Editing a minibinder against a bacterial VRR-NUC domain-containing protein

The target is a bacterial VRR-NUC domain-containing protein, with this sequence: MAKLHSDLVQKSIKYLNSLPKSNFFPYSPGPYGRRAVSDIVGCYRSRFVAVEIKIGKDTLSSLQKRFIRKAQEADGFGRACWSIEEVRQFVKDINTKLEPTTAFRLST

The binder starts from this 83-residue parent sequence: LEELMRRLRRARSFEEARDLARRIMRILVARVPDSDEARQLGEMGEHFLNSGLSPSFGGIPAIEQVVEIMVSVVEEEEEEAAQ

Structure prediction before any mutation:
């Protein structure tokens, strides 16, 4: 569990930092595993981004849900991801939201 | 705090926004000293402001976002403490 989580965090950081206009870093919790901050935080294309890394059937705690919700409410992005594929999909979704609409592009 | 928030919303340079955000975060953490969540977020915010942003990325929106997150957490903690 801890090795799988650490491995996925490491893989995710490597991928996220390979992106243009990005800087991401892991945020380690306090000594008893209680955290108000997601596993990975950073900036991507001028936006605050939070990624919570989950393994197996693990789910978000109330503190983790709150941090993700607050990031979203502040016009940033936040998501829990259980695989590198989900991290990649999260980036795709961010890119879609930051793109001008297809209708706008067609009209120019 | 209110004055600093108004200045942050009007900031036109990355450095001004970052300096105001740091000042706001220190005030917010001091205002709720028994909240480990607010303290942890304040520490993350300081690190993010000092290391996670670059003017070349146009980071003012991200600065405002982390301040907004911190304000929202502190307000929620204050409400819960009042119960």
């Amino acid at each position: 569990m801890a090795k799988l989580h650490s491995d996925l965090v490491q893989k995710s950081i490597k991928y996220l930092n390979s992106l243009p206009k990005s800087n991401f870093f892991p945020y380690s919790p306090g000594p008893y595993g209680r955290r108000a901050v997601s596993d990975i935080v950073g900036c991507y294309r001028s936006r605050f981004v939070a990624v919570e890394i989950k393994i197996g059937k693990d789910t978000l705690s109330s503190l983790q849900k709150r941090f993700i919700r607050k990031a979203q409410e502040a016009d940033g992005f936040g998501r829990a991801c259980w695989s590198i594929e989900e991290v990649r999909q999260f980036v795709k979704d961010i890119n879609t939201k930051l793109e001008p609409t297809t209708a706008f592009r067609l009209s120019t | 705090l209110e004055e600093l928030m108004r200045r942050l919303r009007r900031a036109r340079s990355f450095e001004e926004a970052r300096d105001l955000a740091r000042r706001i975060m220190r005030i917010l953490v001091a205002r709720v000293p028994d909240s480990d969540e607010a303290r942890q977020l304040g520490e993350m915010g300081e690190h993010f402001l000092n290391s996670g942003l670059s003017p070349s990325f146009g980071g003012i929106p991200a600065i405002e976002q982390v301040v907004e997150i911190m304000v929202s957490v502190v307000e929620e903690e204050e409400e819960e403490a009042a119960q």

All structures and binding effects here are computed rather than measured, so they may not hold in reality.

The first mutant carries G52P, and the modelled interface is about as good as before. G52 sits in a binder loop, just grazing the target's N23, F25 and C43, and proline keeps only the light touch on N23. The binder's neighboring L53 moves from target C43 to N23. The loop seems to absorb the stiffer residue without benefit, and the edit is not kept.

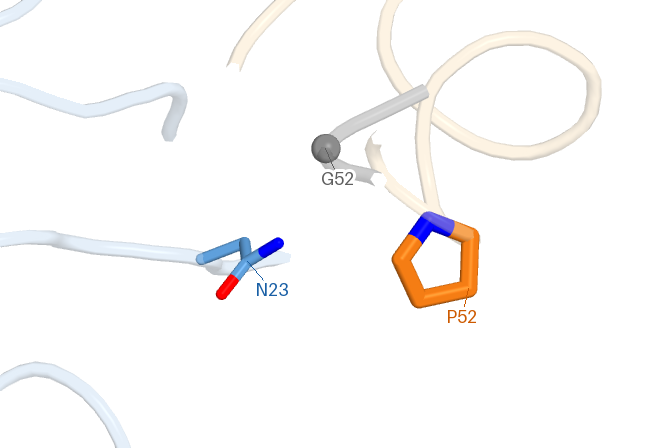
G52P beside target N23, with the old binder overlaid on the new pose, the old residue in gray, the new one in orange and the target's in blue. Here and below, any dashes link polar atoms that lie close in one sampled model; only those that persist from model to model count as bonds in the text.

I69G comes out far behind in the prediction. On the binder's helix 4, I69 lies against the target's F48, K70 and A71. With glycine there, the binder cannot be placed reliably, so its new contacts are unknown. Removing a branched hydrophobic side chain probably leaves a hole in an important part of the interface.

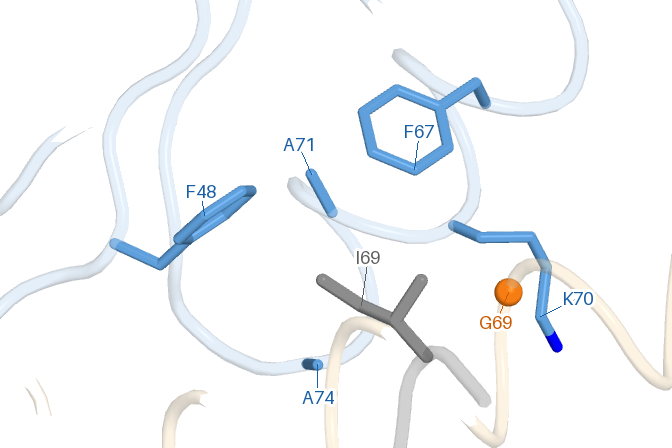
I69G with the target's F48, F67, K70, A71 and A74.

Q40W, on helix 3, leaves the prediction essentially level. The binder's Q40 hydrogen bonds through its backbone to target Y27 and through its side chain to the backbone of target A36. Tryptophan instead rests against the target's Y27 and V37, while binder M44 loses its contact with V37. Hydrogen bonds for packing looks like an even trade, and glutamine stays.

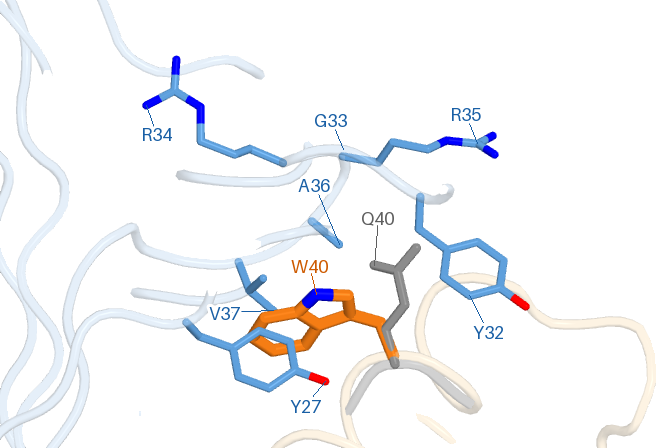
Q40W among the target's Y27, Y32, A36 and V37.

With S72G, the modelled interface improves. The serine on helix 4 leans on target K70, which glycine hardly reaches. Elsewhere, the binder's D36, R39 and Q40 all gain contact with target Y32, while its S51 loses a backbone hydrogen bond to target N23. The local contacts do not explain the gain. S72G joins the parent sequence.

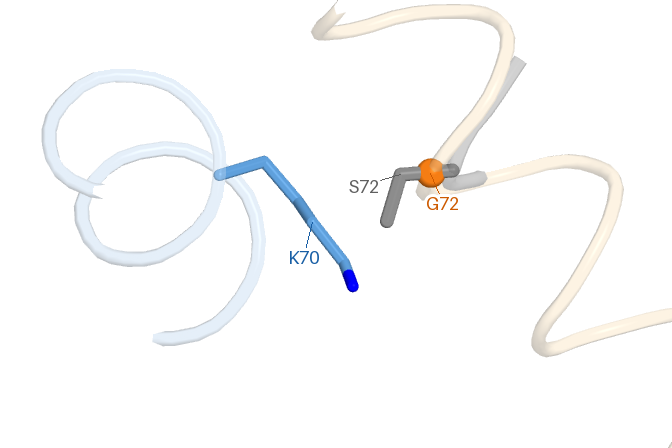
S72G next to the target's K70.

The loop edit F57V makes no real difference to the prediction. In the parent sequence, F57 covers the target's K21, S22, N23 and C43 and shares a backbone hydrogen bond with target S46. The smaller valine keeps S22, N23 and C43, suggesting that the aromatic ring is dispensable. The new contacts with target Y32 also vanish at no evident cost. The parent sequence keeps F57.

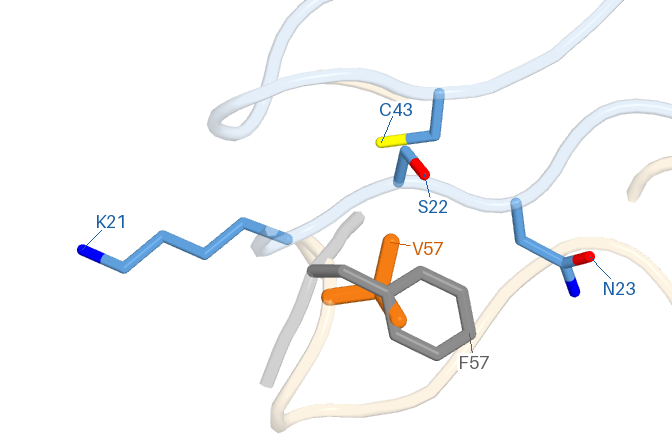
F57V with the target's K21, S22, N23 and C43.

The modelled interface deteriorates with E76Y. The binder's E76, on helix 4, forms salt bridges with the target's R69 and K70. Tyrosine gives these up and settles against target R66. A neutral ring is probably a poor substitute for a negative charge beside this cluster of basic side chains.

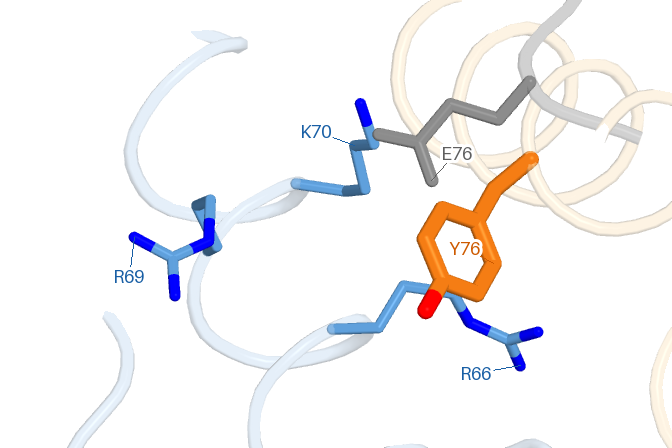
E76Y facing the target's R66, R69 and K70.

M44F also comes out behind in the prediction. From helix 3, M44 reaches into a hydrophobic patch made of the target's Y27, V37, V41, F48 and F67. Phenylalanine meets the very same residues, so the difference may lie in shape: a flexible methionine can follow a surface that a rigid ring fits less easily. Binder E37 also loses contact with target L63.

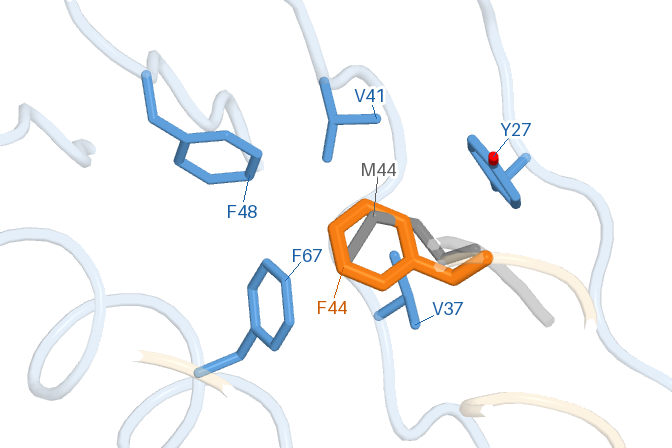
M44F amid the target's Y27, V37, V41, F48 and F67.

E76F makes the modelled interface deteriorate sharply. The salt bridges to the target's R69 and K70 disappear, and the ring lies against its L63 and R66. As with tyrosine, the lost charge is a likely cause, although the contacts do not show why phenylalanine fares worse.

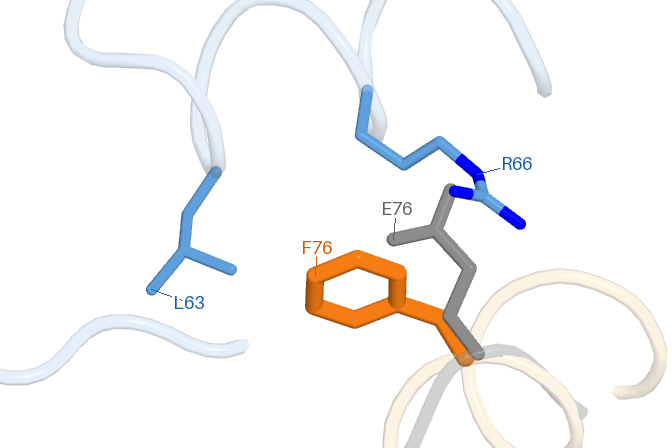
E76F near the target's L63 and R66, with the old binder overlaid on the new pose.

Reversing the charge with E76K puts the mutant behind in the prediction. Lysine touches target R66 but cannot pair with the target's R69 and K70. Repulsion may contribute, yet the uncharged replacements lose too, so the simplest reading is that this position benefits from its acid. E76 stays.

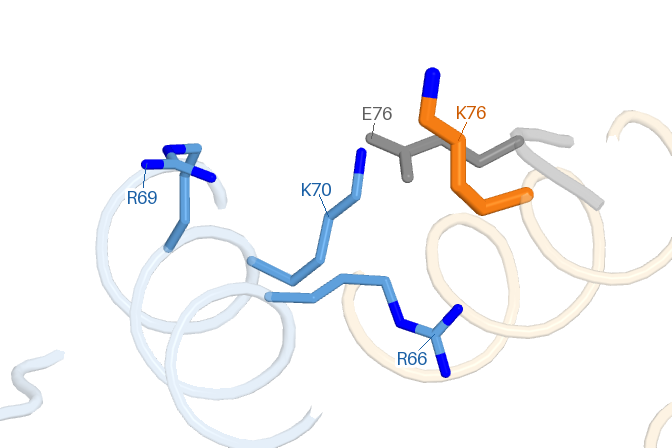
E76K alongside the target's R66, R69 and K70.

With V66G, on helix 4, the modelled interface deteriorates. The binder's valine sits against the ring of target F48, and glycine leaves only a glancing contact. As with I69G, the likely cost is the loss of hydrophobic cover over that ring, though the setback here is smaller.

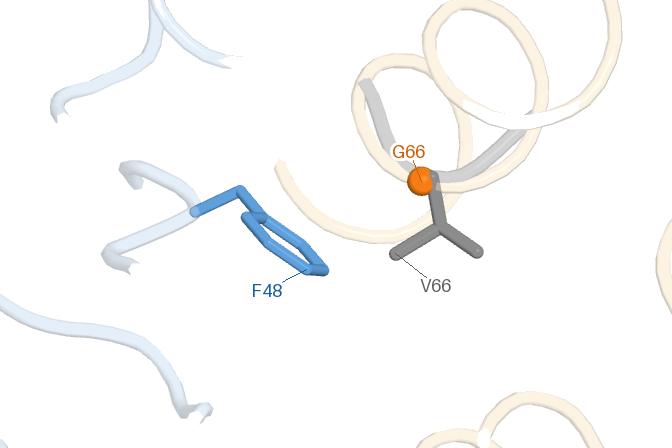
V66G beside the target's F48.

The E68D mutant roughly ties with the parent sequence in the prediction. Glutamate and the shorter aspartate both contact target A74 from helix 4, and both carry the same charge, so reach seems to matter little. Once again the binder's contacts with target Y32 drop away without an apparent penalty. The edit is not carried forward.

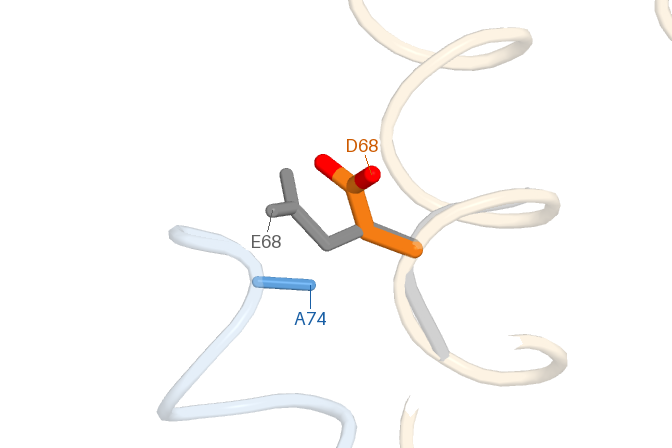
E68D next to the target's A74.

A62P comes out ahead in the prediction. In the parent sequence, this alanine early in helix 4 only skims the target's C43, S46, R47 and F48. Proline makes firmer contact with C43 and S46. Its ring plausibly fills the space better, and proline is often well tolerated near the start of a helix, where its missing backbone NH matters least. The parent sequence now carries S72G+A62P.

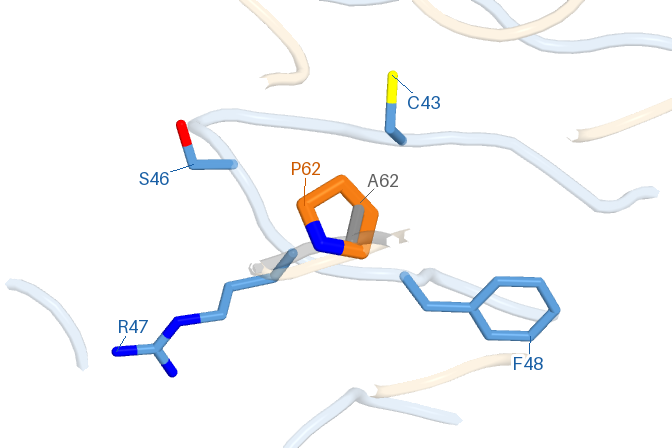
A62P with the target's C43, S46, R47 and F48.

E77M improves the modelled interface. The glutamate on helix 4 forms a salt bridge with target R66, whereas methionine lies against that arginine, whose long side chain also offers nonpolar surface. Helix 3 adjusts as well: binder R39 gains a hydrogen bond to the backbone of target R35 and meets target R34 despite their like charges, while binder E37 loses its salt bridge to R34. The gain could come from either site. E77M enters the parent sequence.

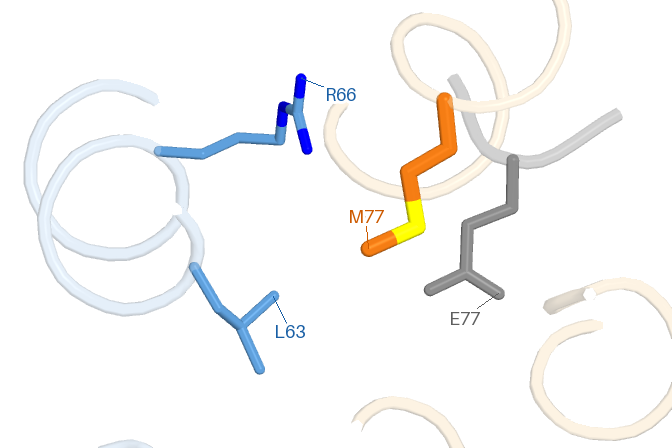
E77M near the target's L63 and R66.

D36E falls far behind in the prediction. D36, on helix 3, has no consistent contact with the target, and the longer glutamate merely brushes target Y32, which does not explain so large a drop. The effect may be indirect, since binder R39 loses its contact with target R34 and its hydrogen bond to the backbone of R35. Aspartate stays.

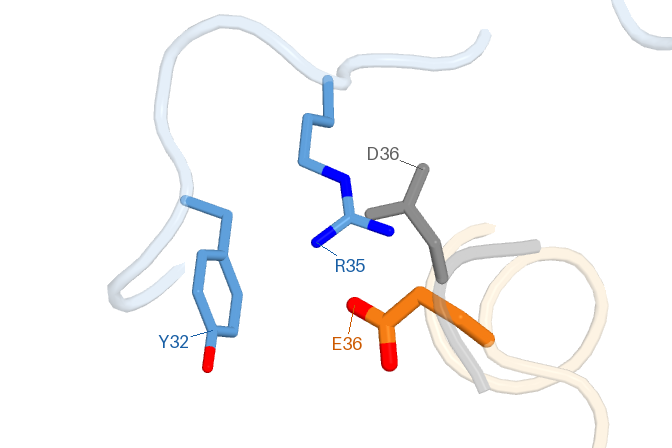
D36E with the target's Y32 and R35.

With Q40E, the modelled interface deteriorates badly. In the current parent sequence, Q40 nestles against the target's R35, A36 and L63 and hydrogen bonds to the backbone of V37. Glutamate keeps A36 and L63 but bonds to target S61 instead, and the binder shifts position. Unlike glutamine, a glutamate side chain cannot normally donate a hydrogen bond. Since tryptophan is tolerated in an earlier parent sequence, the trouble may be a charge in this close-fitting spot more than a strict need for glutamine.

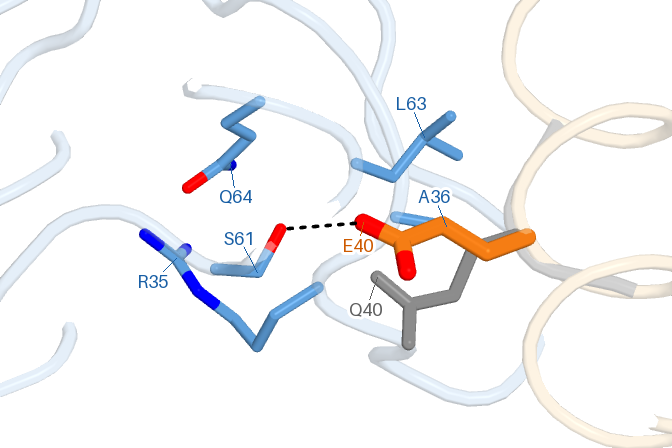
Q40E among the target's R35, A36, S61, L63 and Q64, with the old binder overlaid on the new pose.

F48Y, on the binder's helix 3, comes out far behind in the prediction. The phenylalanine contacts the target's V41, G42 and its own F48. Tyrosine exchanges G42 for target F67, and the binder's R39 and Q40 lose their hydrogen bonds to the target backbone. The added hydroxyl is probably hard to accommodate in such nonpolar surroundings, and the edit is dropped.

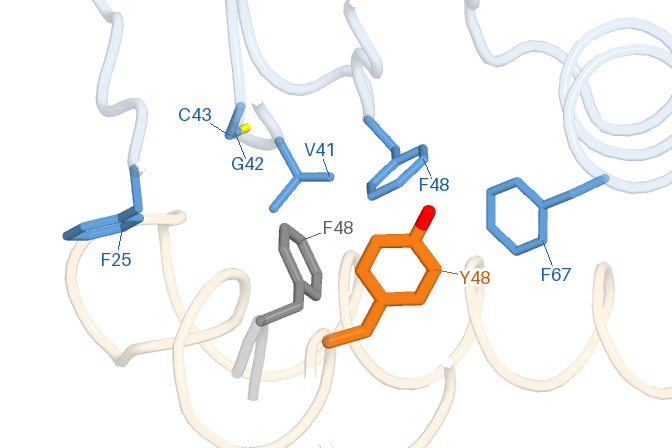
Binder edit F48Y with the target's F25, V41, G42, C43, F48 and F67.

The best design overall is S72G+A62P+E77M, which comes out far ahead of the start in the prediction and has a confidently modelled interface. Its sequence is: LEELMRRLRRARSFEEARDLARRIMRILVARVPDSDEARQLGEMGEHFLNSGLSPSFGGIPPIEQVVEIMVGVVEEMEEEAAQ

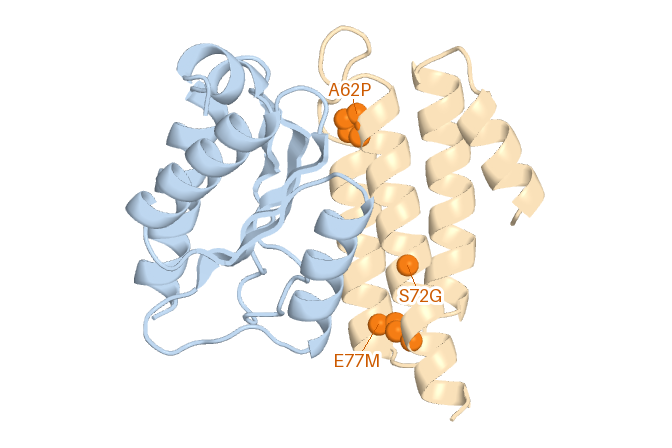
The final complex, with the target in pale blue, the binder in pale orange and the side chains that differ from the start as orange spheres.

Against this target, the predictions favor a closely fitted hydrophobic center. The binder's M44, F48, V66 and I69 cover the patch around the target's V37, V41, F48 and F67. Among the residues tried, that means flexible methionine at 44, a ring without a hydroxyl at 48, and branched aliphatic side chains at 66 and 69.

Around that center, they favor an acid at binder position 76, facing the target's R66, R69 and K70, but methionine next door at 77, so not every salt bridge is worth keeping. Proline is preferred at 62 and glycine at 72, while 57 and 68 accept smaller residues of similar character. Position 40 does best uncharged and 36 as aspartate, possibly because these preserve helix 3's hydrogen bonds to the target loop from R35 to V37. The changes to avoid, as modelled, are cutting central side chains down to glycine, adding bulk or polarity to the hydrophobic center, placing glutamate at 36 or 40, and taking the negative charge away from 76.